# Point mutations in a minibinder against Brother of CDO

The starting design is a 91-residue helical minibinder modelled against the strands and adjoining loops of an Ig-like C2-type domain of human Brother of CDO. All structures and binding outcomes here are predicted, not measured.

Target sequence: PQVTVQPASTVQKPGGTVILGCVVEPPRMNVTWRLNGKELNGSDDALGVLITHGTLVITALNNHTVGRYQCVARMPAGAVASVPATVT

Starting design: SARLARIIARETRRAARAGDVRRFARNLMILYYLVYHALNHDSPSDEAEEKHRRMFRAIGEANARNDFDELVRLLRLVEVELERALRKLAQ

The predicted pose of the binder on its target:
Amino acid sequence: PQVTVQPASTVQKPGGTVILGCVVEPPRMNVTWRLNGKELNGSDDALGVLITHGTLVITALNNHTVGRYQCVARMPAGAVASVPATVT
Amino acid sequence: SARLARIIARETRRAARAGDVRRFARNLMILYYLVYHALNHDSPSDEAEEKHRRMFRAIGEANARNDFDELVRLLRLVEVELERALRKLAQ
């Protein structure tokens, strides 16, 4: 598997929207996200984090959603992690 | 989800208005990836996957050339499919 679009480090004001994209080849692969090394379990409405198909959106940036993000594409043979993207 | 797709579409248009070619291309790739999955997750095909690869190649080549006009043209194509994807997501 290959990450063809890496998430980009982002500087955003509190309350601002942040988009972290992760496009993988082949496009049918399972993609998950980590924040500061801890795997996120899908979208979290209370935290304002939306995740689908390798795209993560922070709807209103806050102290709980800043940090280092990586997407992870998984196959039976192993996993490929993206370059970390810092969100501040 | 339809909300996430609308957010990405908005940010893609913002990058376009700002003349930020790299951010425009990046957001357009992310948007098309979402559109692809919305339209094809129930019935994936080699043809749909090849169409996805052609679109990504076109976006990447336009970005490499700083070809803003081509990115605008590709956005128009993606928007047609985005409308279909949004209707499908809304059911």

Binder helix 1 lies across a largely hydrophobic patch that includes target I19, L50 and V57. Helix 2 runs from target V5 and its neighboring loop, past G21 and V23, to P27 and H53. Helix 3 meets target V23, E25 and P27. Each step mutates the parent, meaning the best design so far.

## Step 1: R26H

Binder R26, on helix 2, rests against target V5, P7 and A8 and hydrogen-bonds to the Q6 backbone. The R26H variant is predicted to bind about as tightly as the parent, which is retained. Histidine only grazes this region, while the binder's D42 backbone gains a hydrogen bond to target R28. The arginine's contacts may contribute little net binding.

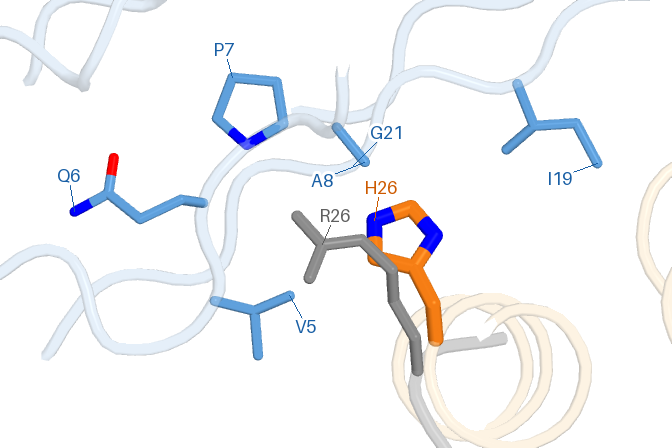
R26H beside target V5, Q6, P7, A8, I19 and G21, with the old side chain gray, the new one orange and target residues blue. The close-ups each come from a single predicted structure, whose polar contacts are dashed; the description keeps to bonds found in a majority of the models.

## Step 2: N27L

Binder N27, on helix 2, has no consistent contact with the target. In predicted binding, N27L outperforms the parent and is carried forward. Leucine meets target I19, and binder S1 and L34 gain contacts with target T52. Replacing a polar amide with a hydrocarbon probably helps bury the hydrophobic patch.

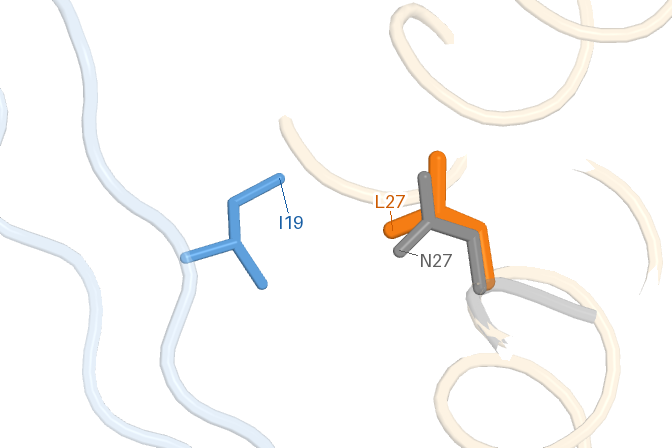
N27L beside target I19.

## Step 3: L4Y

Binder L4, on helix 1, nestles among target L50, I51, T52, T55 and V57. Per the model, L4Y probably impairs recognition severely, and it is set aside. Tyrosine hydrogen-bonds to target S43 but loses T55 and V57, and the binder's S1 backbone loses its hydrogen bond to target T52. The ring seems too large for leucine's place.

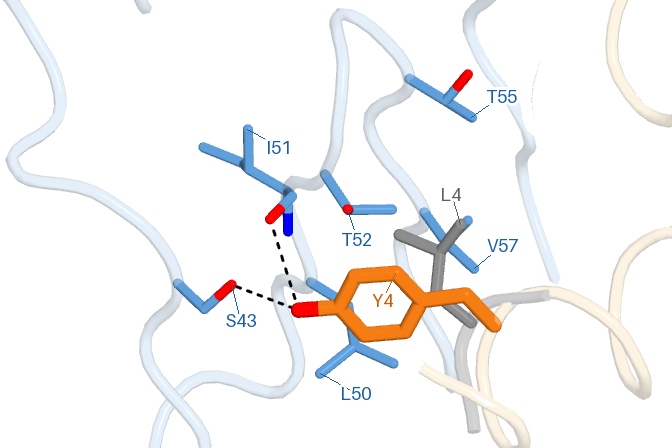
L4Y among target S43, L50, I51, T52, T55 and V57.

## Step 4: Y33N

Binder Y33, on helix 2, lies against target V23 and P27. With Y33N, the modelled complex seems more tightly bound, and this variant becomes the parent. Asparagine keeps the contact with target V23 and hydrogen-bonds to the H53 backbone, while binder H37 settles against target P27. A compact amide may suit this spot by pairing with the backbone and leaving its neighbors room.

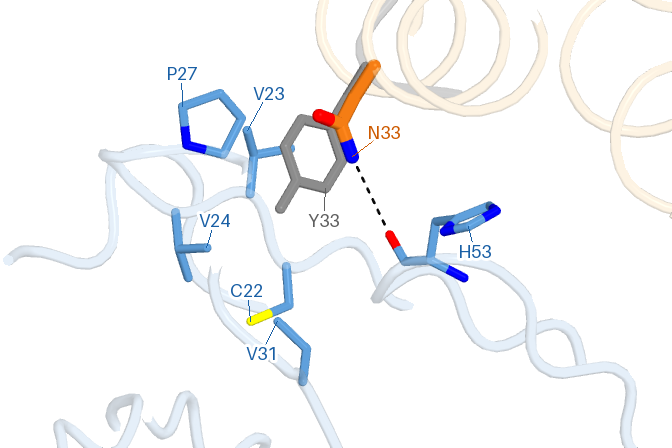
Y33N with target C22, V23, V24, P27, V31 and H53.

## Step 5: Y36I

Binder Y36, on helix 2, covers target P27. The Y36I variant is predicted to bind more loosely than the parent and is dropped. Isoleucine loses the proline and only brushes target R28. Aromatic rings stack well on proline, an interaction that a shorter, branched side chain probably cannot replace here.

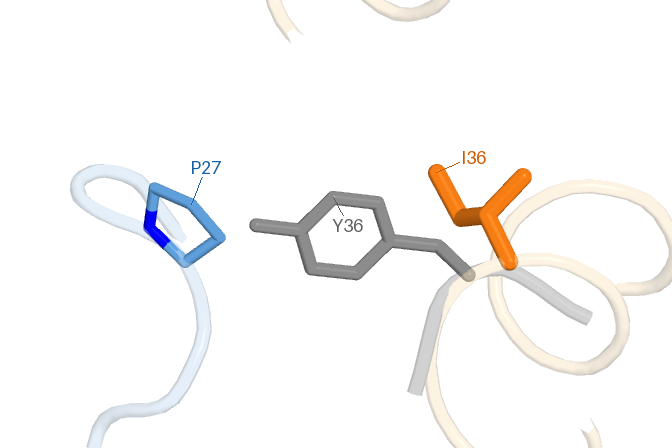
Y36I beside target P27.

## Step 6: I8V

Binder I8, on helix 1, touches target I19 and T55. I8V surpasses the parent in the prediction and is kept. Valine, one carbon smaller, retains only target I19, and binder H41 gains a contact with target H53. The helices may settle more comfortably, but the contacts do not clearly explain the gain.

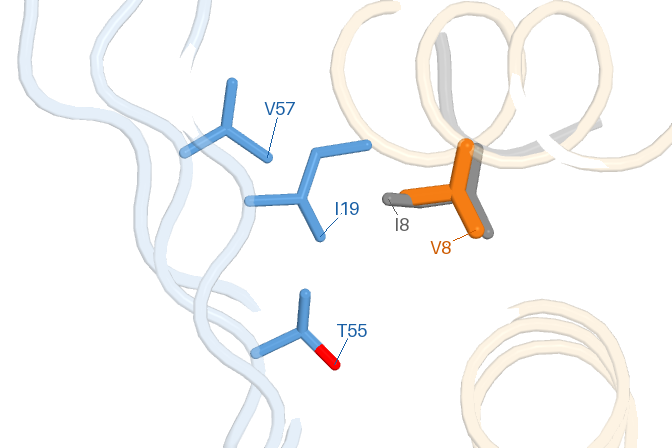
I8V with target I19, T55 and V57.

## Step 7: L4Y

In a parent that now includes N33 and V8, binder L4 still contacts target L50, I51, T52, T55 and V57. The model indicates that L4Y probably causes a large loss of recognition, so leucine stays. Tyrosine again trades target T55 and V57 for a hydrogen bond to S43, and binder S1 and L34 lose target T52. One polar bond apparently cannot repay the disrupted packing.

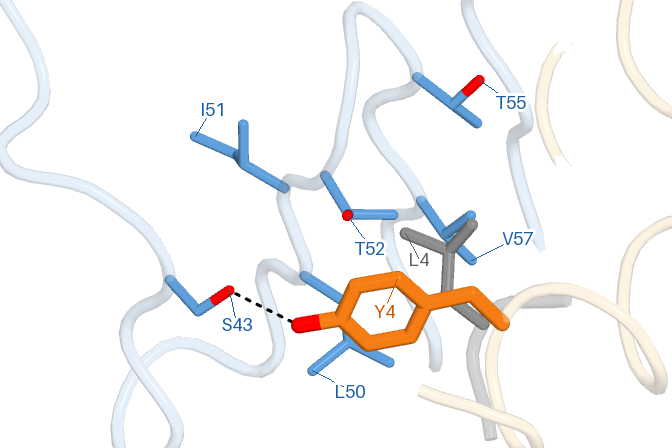
L4Y with target S43, L50, I51, T52, T55 and V57.

## Step 8: R26H

Binder R26 now touches target A8 and hydrogen-bonds to the Q6 backbone. With R26H, the computed complex seems about as tightly bound, and the parent is unchanged. Histidine skims target V5, Q6 and A8 without that bond. No compensating contacts appear this time, which supports the inference that the bond is dispensable.

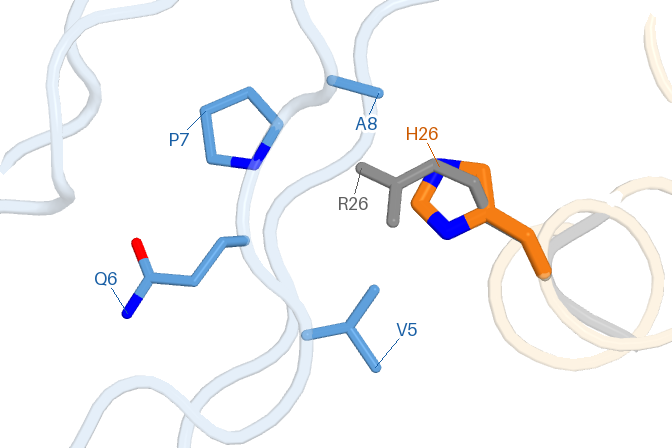
R26H near target V5, Q6, P7 and A8.

## Step 9: H37R

Binder H37, on helix 2, sits against target P27 and H53 and hydrogen-bonds to the P27 backbone. H37R yields a binder predicted to be looser than the parent, and it is not kept. Arginine preserves the hydrogen bond and the contact with target H53, but its packing shifts from target P27 to R28. Losing the ring's fit against proline, or bringing two positive charges together, could account for the cost.

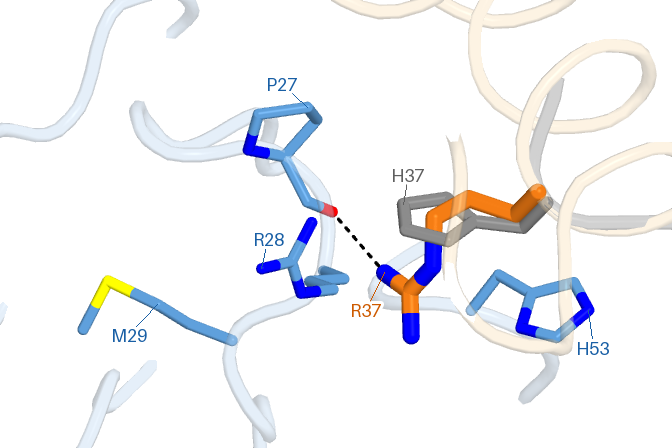
H37R with target P27, R28, M29 and H53.

## Step 10: F56I

Binder F56, on helix 3, contacts target V5 and V23. In computed standing, F56I outperforms the parent and is adopted. Isoleucine retains only target V23, and binder H41 loses target H53. A smaller hydrophobic group may fit the strand better, although the contacts alone do not account for the improvement.

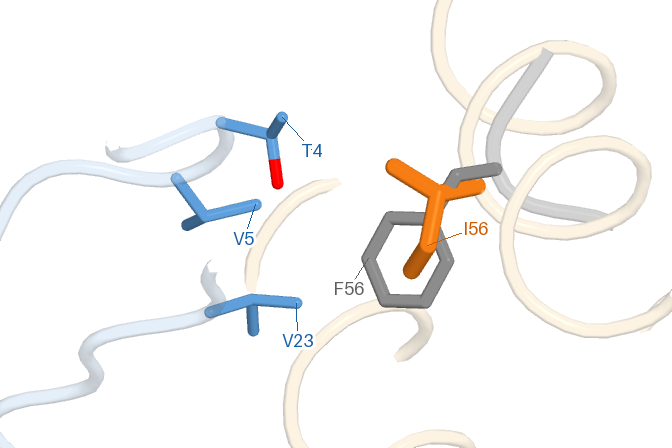
F56I near target T4, V5 and V23.

## Step 11: L4V

Binder L4 remains surrounded by target L50, I51, T52, T55 and V57. Per the model, L4V probably leaves recognition intact, and the parent stands. Valine holds target L50, T52 and T55 while giving up I51 and V57. The site appears to tolerate a smaller aliphatic group more readily than a bulky aromatic one.

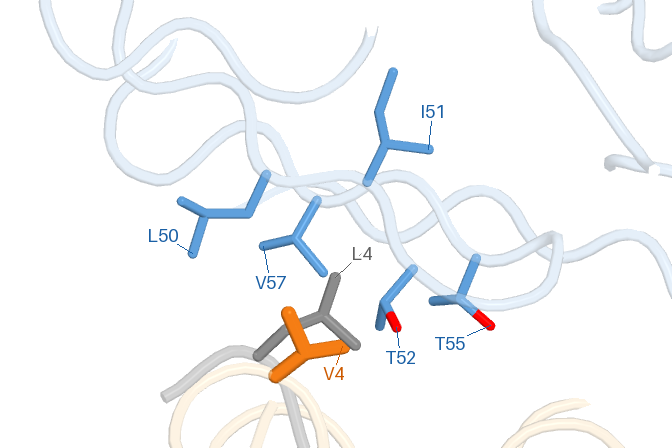
L4V among target L50, I51, T52, T55 and V57.

## Step 12: E49Y

Binder E49, on helix 3, lies along target P27 and R28 and forms a salt bridge with the latter. With E49Y, the predicted complex seems more loosely bound, so glutamate stays. Tyrosine hydrogen-bonds to target E25 and contacts E25, P26 and P27, but the salt bridge disappears and binder I56 leaves target V23. These losses probably outweigh the new contacts.

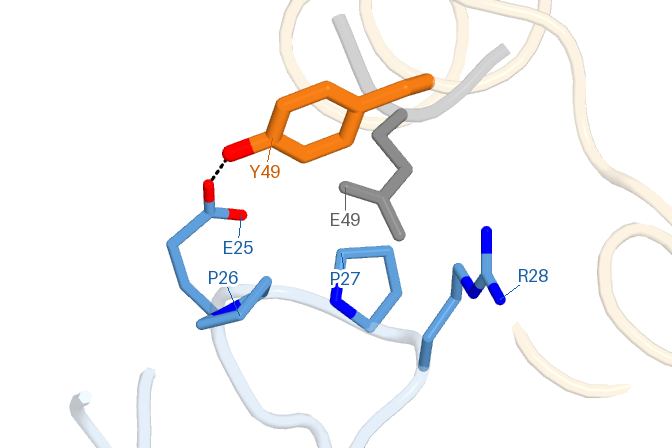
E49Y beside target E25, P26, P27 and R28.

## Step 13: R3E

Binder R3, on helix 1, leans on target L50. The R3E variant is expected to bind about as tightly as the parent and does not replace it. Glutamate contacts the same leucine. This suggests that the contact relies on the side chain's hydrocarbon stem rather than its charge.

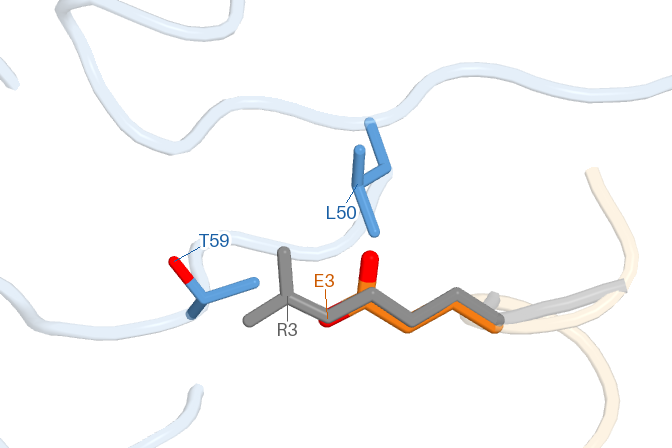
R3E near target L50 and T59.

## Step 14: L4Y

With I56 now in the parent, binder L4 keeps its contacts with target L50, I51, T52, T55 and V57. L4Y underperforms the parent in predicted binding and is discarded. Tyrosine once more hydrogen-bonds to target S43 at the expense of T55 and V57, and binder S1 and L34 part from target T52. The same pattern in three backgrounds points to a local mismatch in shape.

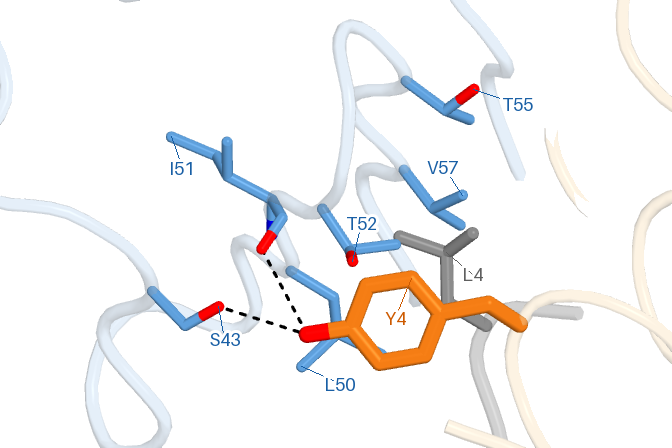
L4Y beside target S43, L50, I51, T52, T55 and V57.

## Step 15: E49D

Binder E49 contacts target P27 and R28, pairing with the arginine's charge. According to the model, E49D probably impairs recognition, and it is not adopted. Aspartate keeps the salt bridge and the proline contact but no longer packs along target R28. Binder H37 also loses its packing against target P27, although binder P44 and S45 gain contacts with target R28. Charge alone seems insufficient, with glutamate's extra reach probably contributing.

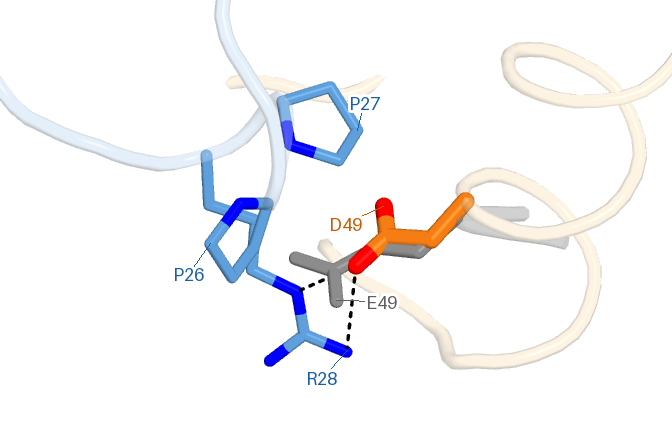
E49D with target P26, P27 and R28.

## Step 16: L89S

Binder L89, on helix 4, makes only glancing contact with target T52. With L89S, the modelled complex seems about as tightly bound, and the parent is retained. Serine has no persistent target contact; elsewhere, binder L34 gains target T55 and binder S1 loses its hydrogen bond to target T52. Position 89 is probably too peripheral to matter much.

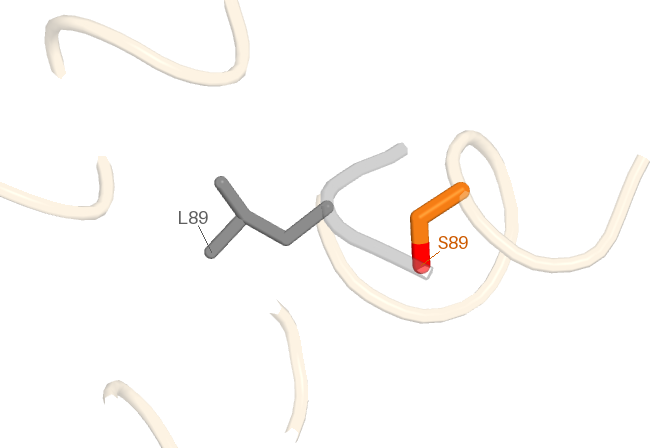
L89S with the old binder laid onto the new pose and no target residue close enough to draw.

## The design carrying I8V, N27L, Y33N and F56I

The best design overall combines these four mutations. It ranks far above the starting design in predicted binding, and its interface is modelled with confidence.

Final design: SARLARIVARETRRAARAGDVRRFARLLMILYNLVYHALNHDSPSDEAEEKHRRMIRAIGEANARNDFDELVRLLRLVEVELERALRKLAQ

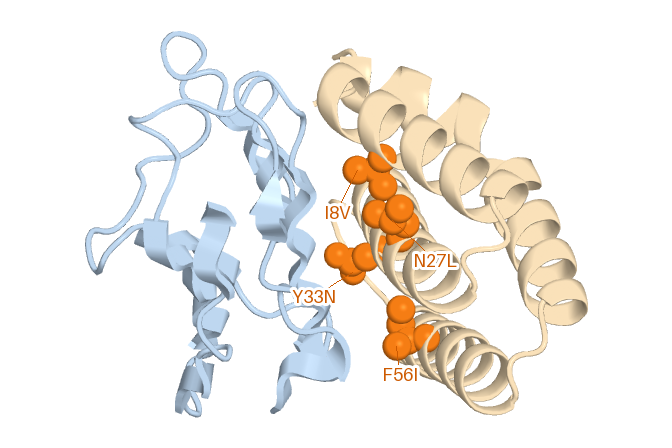
The whole final complex, with the target pale blue, the binder pale orange and the side chains changed by I8V, N27L, Y33N and F56I as orange spheres.

## What the predictions favor

On the target's strands, the predictions favor compact aliphatic side chains: leucine or valine at binder position 4 against target L50, T52 and T55, valine at 8 and leucine at 27 against target I19, and isoleucine at 56 against target V23.

At the loops, they favor more specific chemistry: asparagine at binder position 33 to bond with the target H53 backbone, tyrosine at 36 and histidine at 37 around target P27, and glutamate at 49 to pair with and lie along target R28. Binder positions 3, 26 and 89 tolerate the mutations tried.

The predictions argue against tyrosine at binder position 4, replacing the rings at 36 and 37 with isoleucine and arginine respectively, and either shortening the glutamate at 49 or exchanging it for tyrosine. On this surface, a new hydrogen bond appears to help only when the surrounding packing is largely preserved.